Antibody Fv swaps against a Sphingomonadaceae phage tail assembly protein

Target, possibly one domain of the protein: MELNDQMPSVDDLPEEMVITFRKLLTLGEISYDQIVLREPTALQVTQWDKLSGVEADIVAVSIVSGIPKPAVEKLPIRDLIKASRFIASFLG

Starting Fv: VH: QVQLVQSGAEVKKPGSSVKVSCKASGYTSRHYFFNWVRQAPGQGLEWMGRVFPTYGFTDYAEKFKKRVTITADKSTSTAYMELSSLRSEDTAVYYCAREADYKPILEYWGQGTLVTVSS VL: EIVLTQSPDFQSVTPKEKVTITCSANSAISGIYWYQQKPDQSPKLWVHGASKLASGVPSRFSGSGSGTDFTLTINSLEAEDAATYYCHHVDDDYQTFGGGTKVEIK

The two are predicted to dock like this:
Amino acid sequence: MELNDQMPSVDDLPEEMVITFRKLLTLGEISYDQIVLREPTALQVTQWDKLSGVEADIVAVSIVSGIPKPAVEKLPIRDLIKASRFIASFLG
Amino acid sequence: QVQLVQSGAEVKKPGSSVKVSCKASGYTSRHYFFNWVRQAPGQGLEWMGRVFPTYGFTDYAEKFKKRVTITADKSTSTAYMELSSLRSEDTAVYYCAREADYKPILEYWGQGTLVTVSS
Amino acid sequence: EIVLTQSPDFQSVTPKEKVTITCSANSAISGIYWYQQKPDQSPKLWVHGASKLASGVPSRFSGSGSGTDFTLTINSLEAEDAATYYCHHVDDDYQTFGGGTKVEIK
Repeated sequence: MELNDQMPSVDDLPEEMVITFRKLLTLGEISYDQIVLREPTALQVTQWDKLSGVEADIVAVSIVSGIPKPAVEKLPIRDLIKASRFIASFLG
Repeated sequence: QVQLVQSGAEVKKPGSSVKVSCKASGYTSRHYFFNWVRQAPGQGLEWMGRVFPTYGFTDYAEKFKKRVTITADKSTSTAYMELSSLRSEDTAVYYCAREADYKPILEYWGQGTLVTVSS
Repeated sequence: EIVLTQSPDFQSVTPKEKVTITCSANSAISGIYWYQQKPDQSPKLWVHGASKLASGVPSRFSGSGSGTDFTLTINSLEAEDAATYYCHHVDDDYQTFGGGTKVEIK
């Protein structure tokens, strides 16, 4: 068996996604070098399921990652897209 | 099943602009990109850019950045590519391709739109 | 910026024989996608995640590779496999295709 099936691919949905920032994400004196995302719990989903658009994505990423909303609001848009696509993949 | 239907072939003069449309049918999530890829006669595939309809966010290939505008209307699930200052070397088939719902793979392709630029 | 170099540009192959197409990146990448295009048709997704076949792709196709070197293999060429094959890489703000490999039946 080729071991390539064990490599991460865009078709595989990992239990966790890590987005490492090229540049530190800074909020005041606090810096974040990465964001870690896992499958949301049902309770977490209730915190954004009535929001829409970019705000829903920002809140979802904040809740799932544990990173404060003001810090998530500073993400480059491409990183927000990556994070929100991962979270959305569990919600069908 | 997702289908992409593009606007019809166009014949243009040098120096003019062309706007190609691509309509997705079916129900789709809001977390995907439309991509535009062109192919000159007898040549390979060339990525031009993409749009994330939900945010209106775009990325452009550096070669086209000054001449291309890619937009989307999320209410109609339609993407647009406008290329300005056309030259004869812009003669090509222009494809739209939509990424899978949450993956960056080009799963759905339009039928292509031939744009011919001639004097 | 990632550049993908496909080799060979062109292959004429006797039916039932093995076809090997390579795609080399100028620096390490996590994976590539493969597309098949027949004359006058749109490209079709063929292999994604370096090794996973798209729906409906015959098992005679296989993808492999990691890092900088990726391979698409047809272990026993059939007439309907005559096409041009492209590798594709998606990065944060740009995408790139290999130059293509045209496969013909000899």

The site centred on the target's helical residues from I77 to S89, with V54 and D57 alongside. Heavy F33, F52, Y55 and F57 gathered around target I81, while heavy R30, D59 and E99 formed salt bridges with target D57, R78 and R85, respectively.

Binder residues are marked heavy or light, and unmarked residues belong to the target. Numbering runs sequentially along each chain, without an antibody scheme. All structures and outcomes here were computed, and none was measured in an assay.

Mutant 1. Heavy D101A replaced a CDR-H3 aspartate that only grazed R85. With this swap, the predicted hold on the target tightened, and the mutant became the reference. The pose shifted: heavy A101 made a backbone hydrogen bond to R85, heavy H31 lost its own, and heavy Y27 reached G92. Shedding a carboxylate that formed no salt bridge to the target may have let the loop settle.

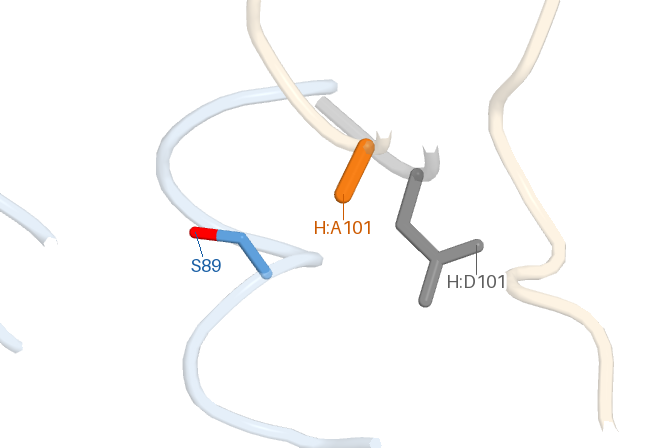
Heavy D101A near target S89, with the old binder overlaid on the new pose (old side chain gray, new orange, target blue). Throughout, dashed lines are the polar contacts of just the one model drawn; only those that persist from model to model count as bonds in the text.

Mutant 2. Heavy H31W/F57K/Y102M changed all three heavy loops. The histidine had hydrogen-bonded to D57, the phenylalanine had covered I77, R78 and I81, and the tyrosine had lain against L13, P14, R85, F86 and S89. Predicted binding verdict: greatly worsened. No reliable pose emerged, so contacts could not explain the loss, and no single swap could be blamed.

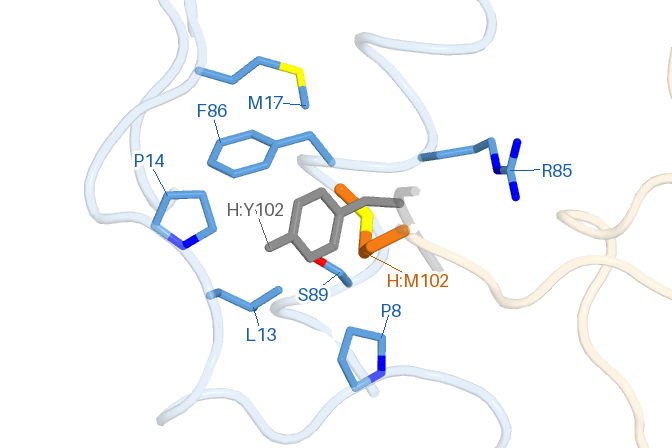
Heavy Y102M among target L13, P14, R85, F86 and S89.

Mutant 3. Heavy H31G/F57H replaced the histidine that touched D57, S84, R85 and A88, and the ring over I77, R78 and I81. Relative to the reference, computed affinity was sharply lowered. Heavy G31 merely brushed R85, and heavy H57 kept the isoleucines but lost R78. The missing D57 hydrogen bond and thinner packing probably outweighed a new salt bridge from light D93 to R78.

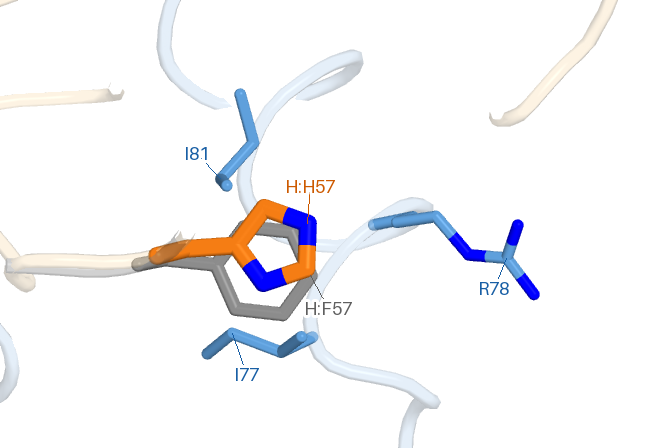
Heavy F57H beside target I77, R78 and I81.

Mutant 4. Heavy Y55F took the hydroxyl from a CDR-H2 tyrosine that hydrogen-bonded to D57 and rested on V54, I77, L80 and I81. The predicted effect on binding was a reduction. In a shifted pose, the ring kept V54, I77 and I81 but lost D57 and L80. The hydroxyl likely anchored the ring at the polar edge of this hydrophobic patch.

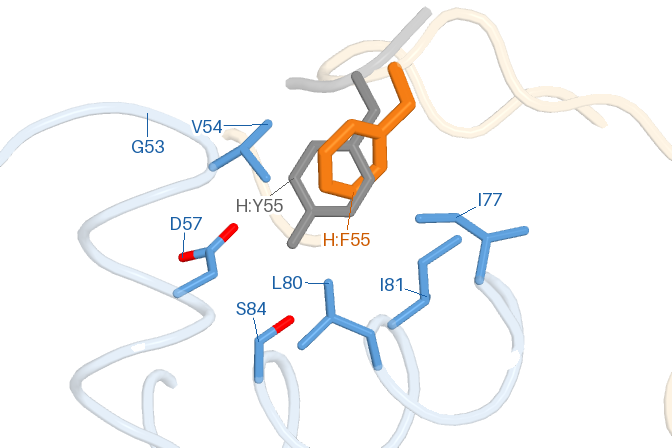
Heavy Y55F with target V54, D57, I77, L80 and I81.

Mutant 5. Heavy K103T/E107L altered a CDR-H3 lysine with a backbone hydrogen bond to R85 and a glutamate bonded to the backbone of S9. The mutant showed essentially unchanged predicted binding and was not kept. Heavy T103 retained the backbone bond, which needs no particular side chain. Heavy L107 met P8 and light S55 bonded to the D5 backbone, perhaps offsetting the loss at S9.

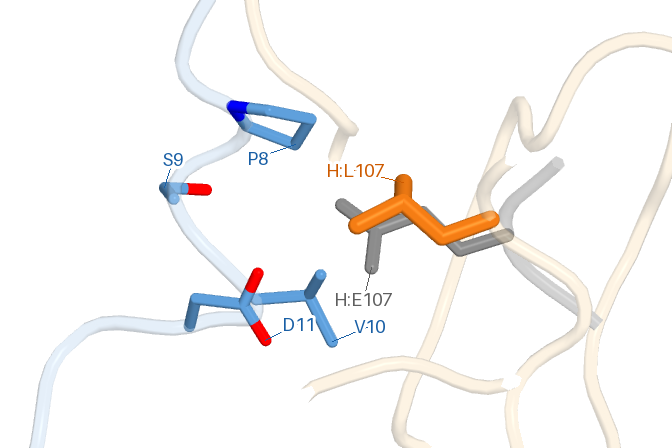
Heavy E107L along target P8, S9, V10 and D11.

Mutant 6. Heavy E99D/Y102R/P104D reworked CDR-H3. The glutamate had formed a salt bridge with R85, the tyrosine had touched L13, P14, R85, F86 and S89, and the proline had scarcely reached R85. In the predictions this looked like an improvement, and it became the reference. The pose moved, and both aspartates paired with R85, which heavy F33 now also touched. Heavy R102 lay against L13, F86 and F90 and hydrogen-bonded to S89 and the P14 backbone, while light D92 lost its bridge to R22. Better charge pairing around R85 was a plausible cause, though no swap was isolated.

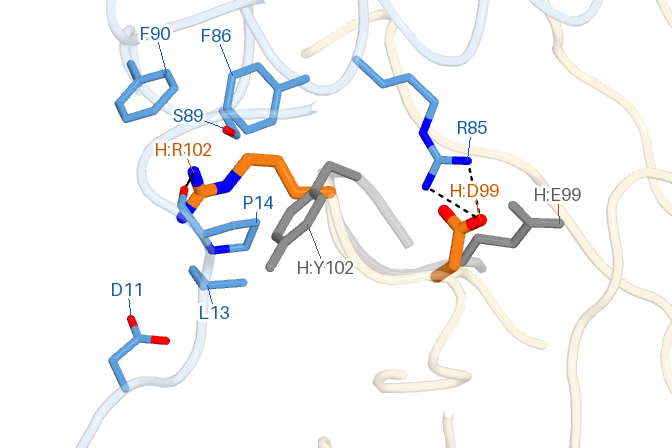
Heavy Y102R/E99D with target L13, P14, R85, F86, S89 and F90.

Mutant 7. Heavy R30S shortened a CDR-H1 arginine that bridged to D57 and hydrogen-bonded to the G53 backbone. With this swap, the modelled hold was about the same, and the reference stood. The serine made no lasting target contact, while heavy H31 gained packing against D57 as the pose shifted. The arginine's contacts were apparently dispensable or compensated.

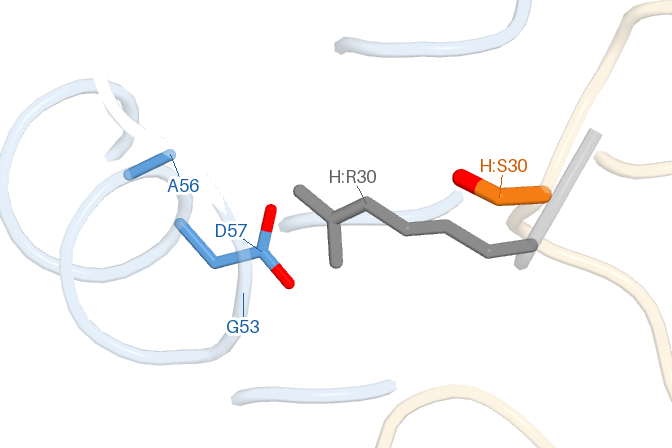
Heavy R30S near target G53, A56 and D57.

Mutant 8. Heavy F33Y/F57L/D59H changed a ring on I81 and R85, a ring on I77, R78 and I81, and the aspartate paired with R78. Computed binding verdict: much worse. Heavy Y33 kept only R85, and heavy L57 and heavy H59 hardly reached their former partners. Uncovering the isoleucines while breaking the salt bridge probably cost more than light D93 recovered by pairing with R78.

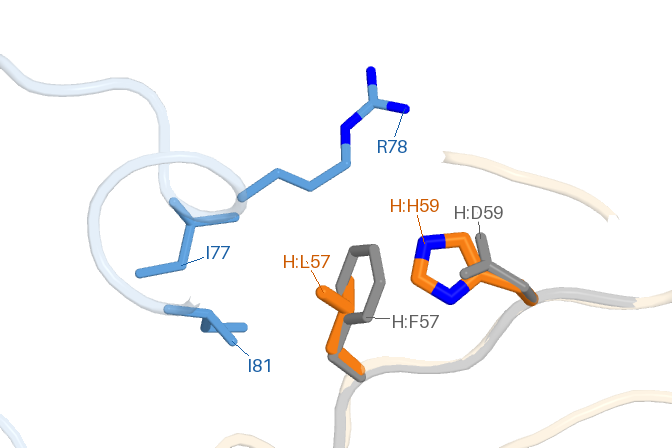
Heavy F57L/D59H by target I77, R78 and I81, with the old binder overlaid on the new pose.

Mutant 9. Heavy F33Y/D59L came with light K52R in CDR-L2. The phenylalanine had touched I81 and R85, the aspartate had paired with R78, and the lysine had rested on D11. Relative to the reference, predicted affinity was lowered. Heavy Y33 kept both partners, heavy L59 had no stable contact, and new salt bridges joined light R52 to D12 and light D93 to R78. Losing the heavy D59 charge was a likely cost, although the added hydroxyl or the light swap could have contributed.

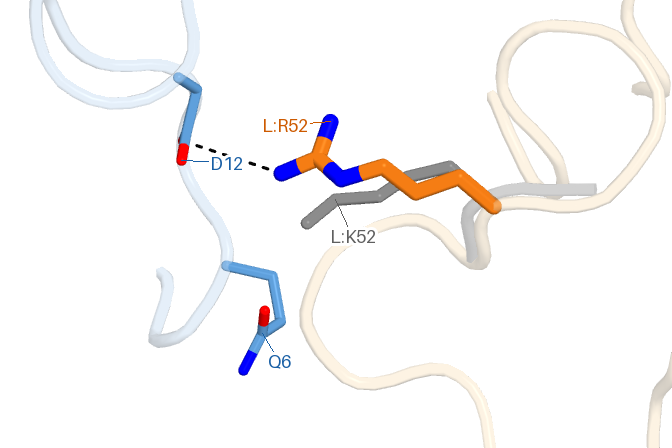
Light K52R near target Q6 and D12, with the old binder overlaid on the new pose.

Mutant 10. Heavy F52D/D99F with light K52R replaced a ring on I81 and R85, an aspartate bridged to R85, and the lysine on D11. The computed effect on binding was a large reduction. The pose was too uncertain to read contacts from. On chemistry alone, an acid beside I81 and a bulky ring in place of R85's charge partner both seemed unfavorable.

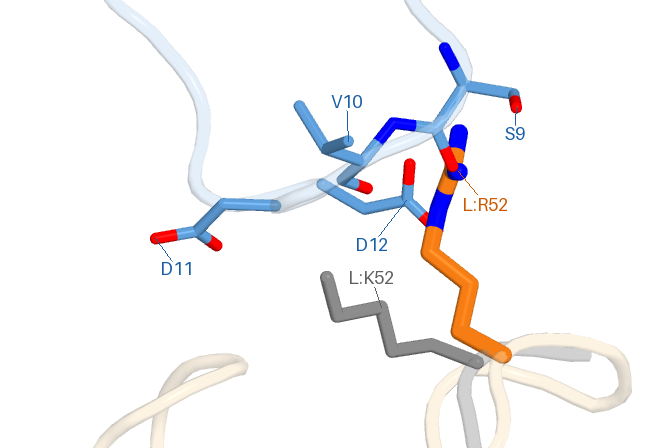
Light K52R near target S9, V10, D11 and D12, with the mutant overlaid on the earlier pose.

Mutant 11. Heavy D99K reversed the charge of a CDR-H3 residue paired with R85. The mutant showed far poorer predicted binding. The pose shifted, the lysine lay against Q6 instead, and heavy R102 lost F86. This single swap suggested that R85 favors an acid here and repels a base.

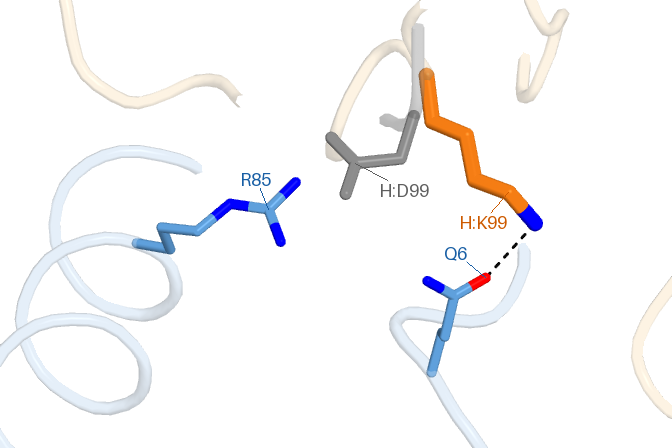
Heavy D99K with target Q6 and R85.

Mutant 12. Heavy F52T/Y55L removed two CDR-H2 rings. The first had touched I81 and R85, and the second had covered V54, I77, L80 and I81 while bonding to D57. As modelled, this looked like a long step backward. No dependable pose was found, leaving only the inference that smaller side chains could not cover the patch or replace the hydroxyl.

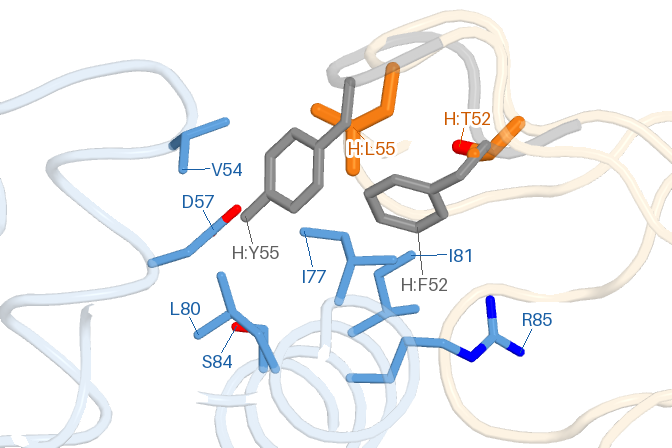
Heavy F52T/Y55L with target V54, D57, I77, L80, I81 and R85.

Mutant 13. Heavy Y27K/Y32S replaced two CDR-H1 tyrosines, neither in sustained contact with the target. With these swaps, the predicted hold tightened, and the mutant became the reference. Heavy K27 made no lasting contact, and heavy S32 only skimmed R85. Heavy A100 lost a backbone bond to R85, and heavy R102 lost its P14 bond and F86 packing. The contacts did not explain the gain.

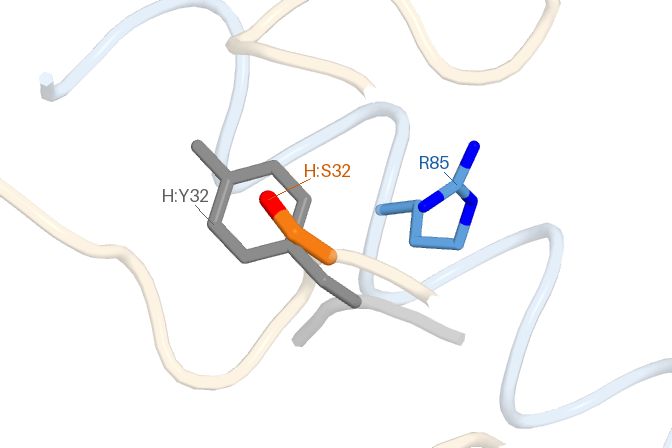
Heavy Y32S near target R85.

Mutant 14. Heavy F33N put a small polar amide in place of the CDR-H1 ring lying against I81 and R85. Predicted binding verdict: severely worsened. The pose moved, and the asparagine left I81 and only brushed R85. A broad nonpolar face was probably needed to span the isoleucine and the arginine.

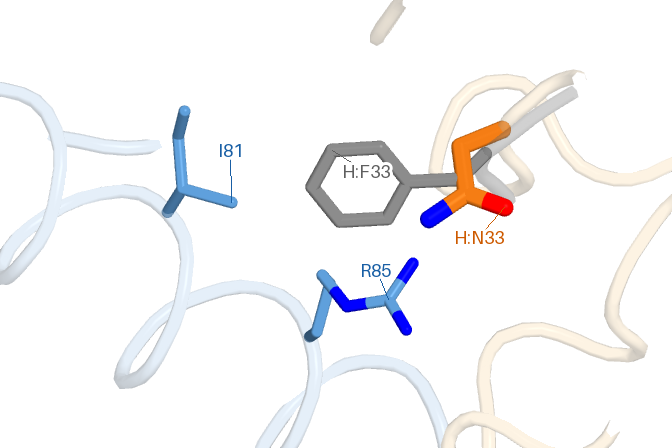
Heavy F33N beside target I81 and R85.

Mutant 15. Heavy A100V/E107I changed two CDR-H3 residues that had no persistent target contact in the reference. Computed affinity was neither clearly raised nor lowered, so the reference stood. In a shifted pose, heavy V100 touched M7 and P8 and made a backbone bond to R85, while heavy I107 met Q6 and M7. Extra packing near the target's N-terminus appeared to add little.

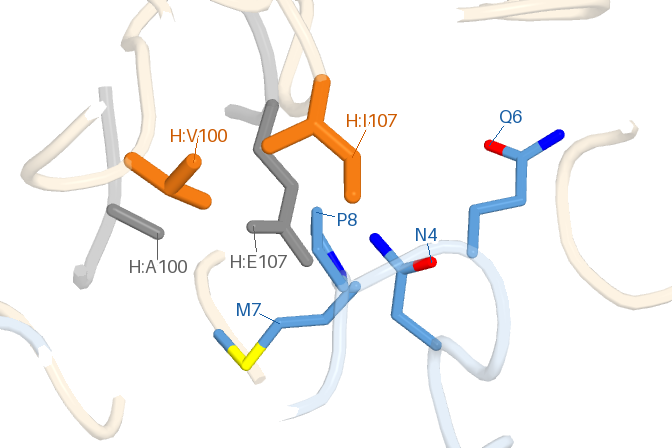
Heavy A100V/E107I along target N4, Q6, M7 and P8.

The best design was mutant 13, carrying heavy Y27K/Y32S/E99D/D101A/Y102R/P104D and the original light chain. Its predicted binding was far better than that of the starting Fv, and its interface was modelled with confidence.

Final Fv: VH: QVQLVQSGAEVKKPGSSVKVSCKASGKTSRHSFFNWVRQAPGQGLEWMGRVFPTYGFTDYAEKFKKRVTITADKSTSTAYMELSSLRSEDTAVYYCARDAARKDILEYWGQGTLVTVSS VL: EIVLTQSPDFQSVTPKEKVTITCSANSAISGIYWYQQKPDQSPKLWVHGASKLASGVPSRFSGSGSGTDFTLTINSLEAEDAATYYCHHVDDDYQTFGGGTKVEIK

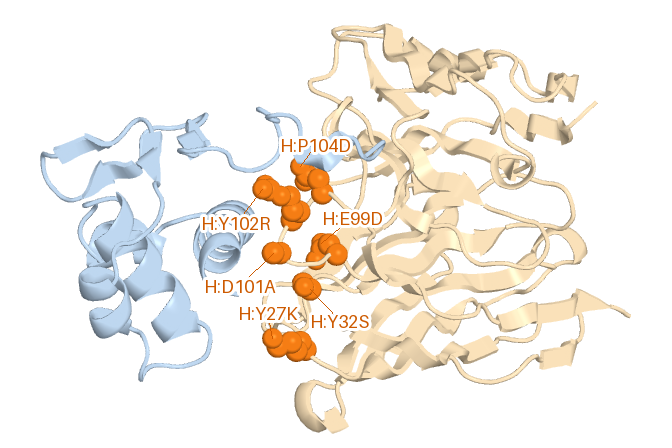
The final complex, with the target pale blue, the binder pale orange and side chains that differ from the start as orange spheres.

The predictions favored aromatic cover over I81 and its neighbours, supplied by heavy F33, F52, Y55 and F57. Single swaps supported the ring of heavy F33 and the hydroxyl of heavy Y55, which bonded to D57. The evidence for heavy F52 and heavy F57, and for heavy H31 beside D57, came only from combined swaps.

Around that core, they favored acids facing the target's basic residues, most clearly heavy D99 at R85 and less certainly heavy D59 at R78. Light D92 paired with K82 but was never varied. Alanine was preferred to aspartate at heavy 101, and heavy positions 30, 100, 103 and 107 tolerated the swaps tried. The changes to avoid, by these predictions, were shrinking the central rings or making them polar, removing the hydrogen bonds to D57, and placing a positive charge at heavy 99.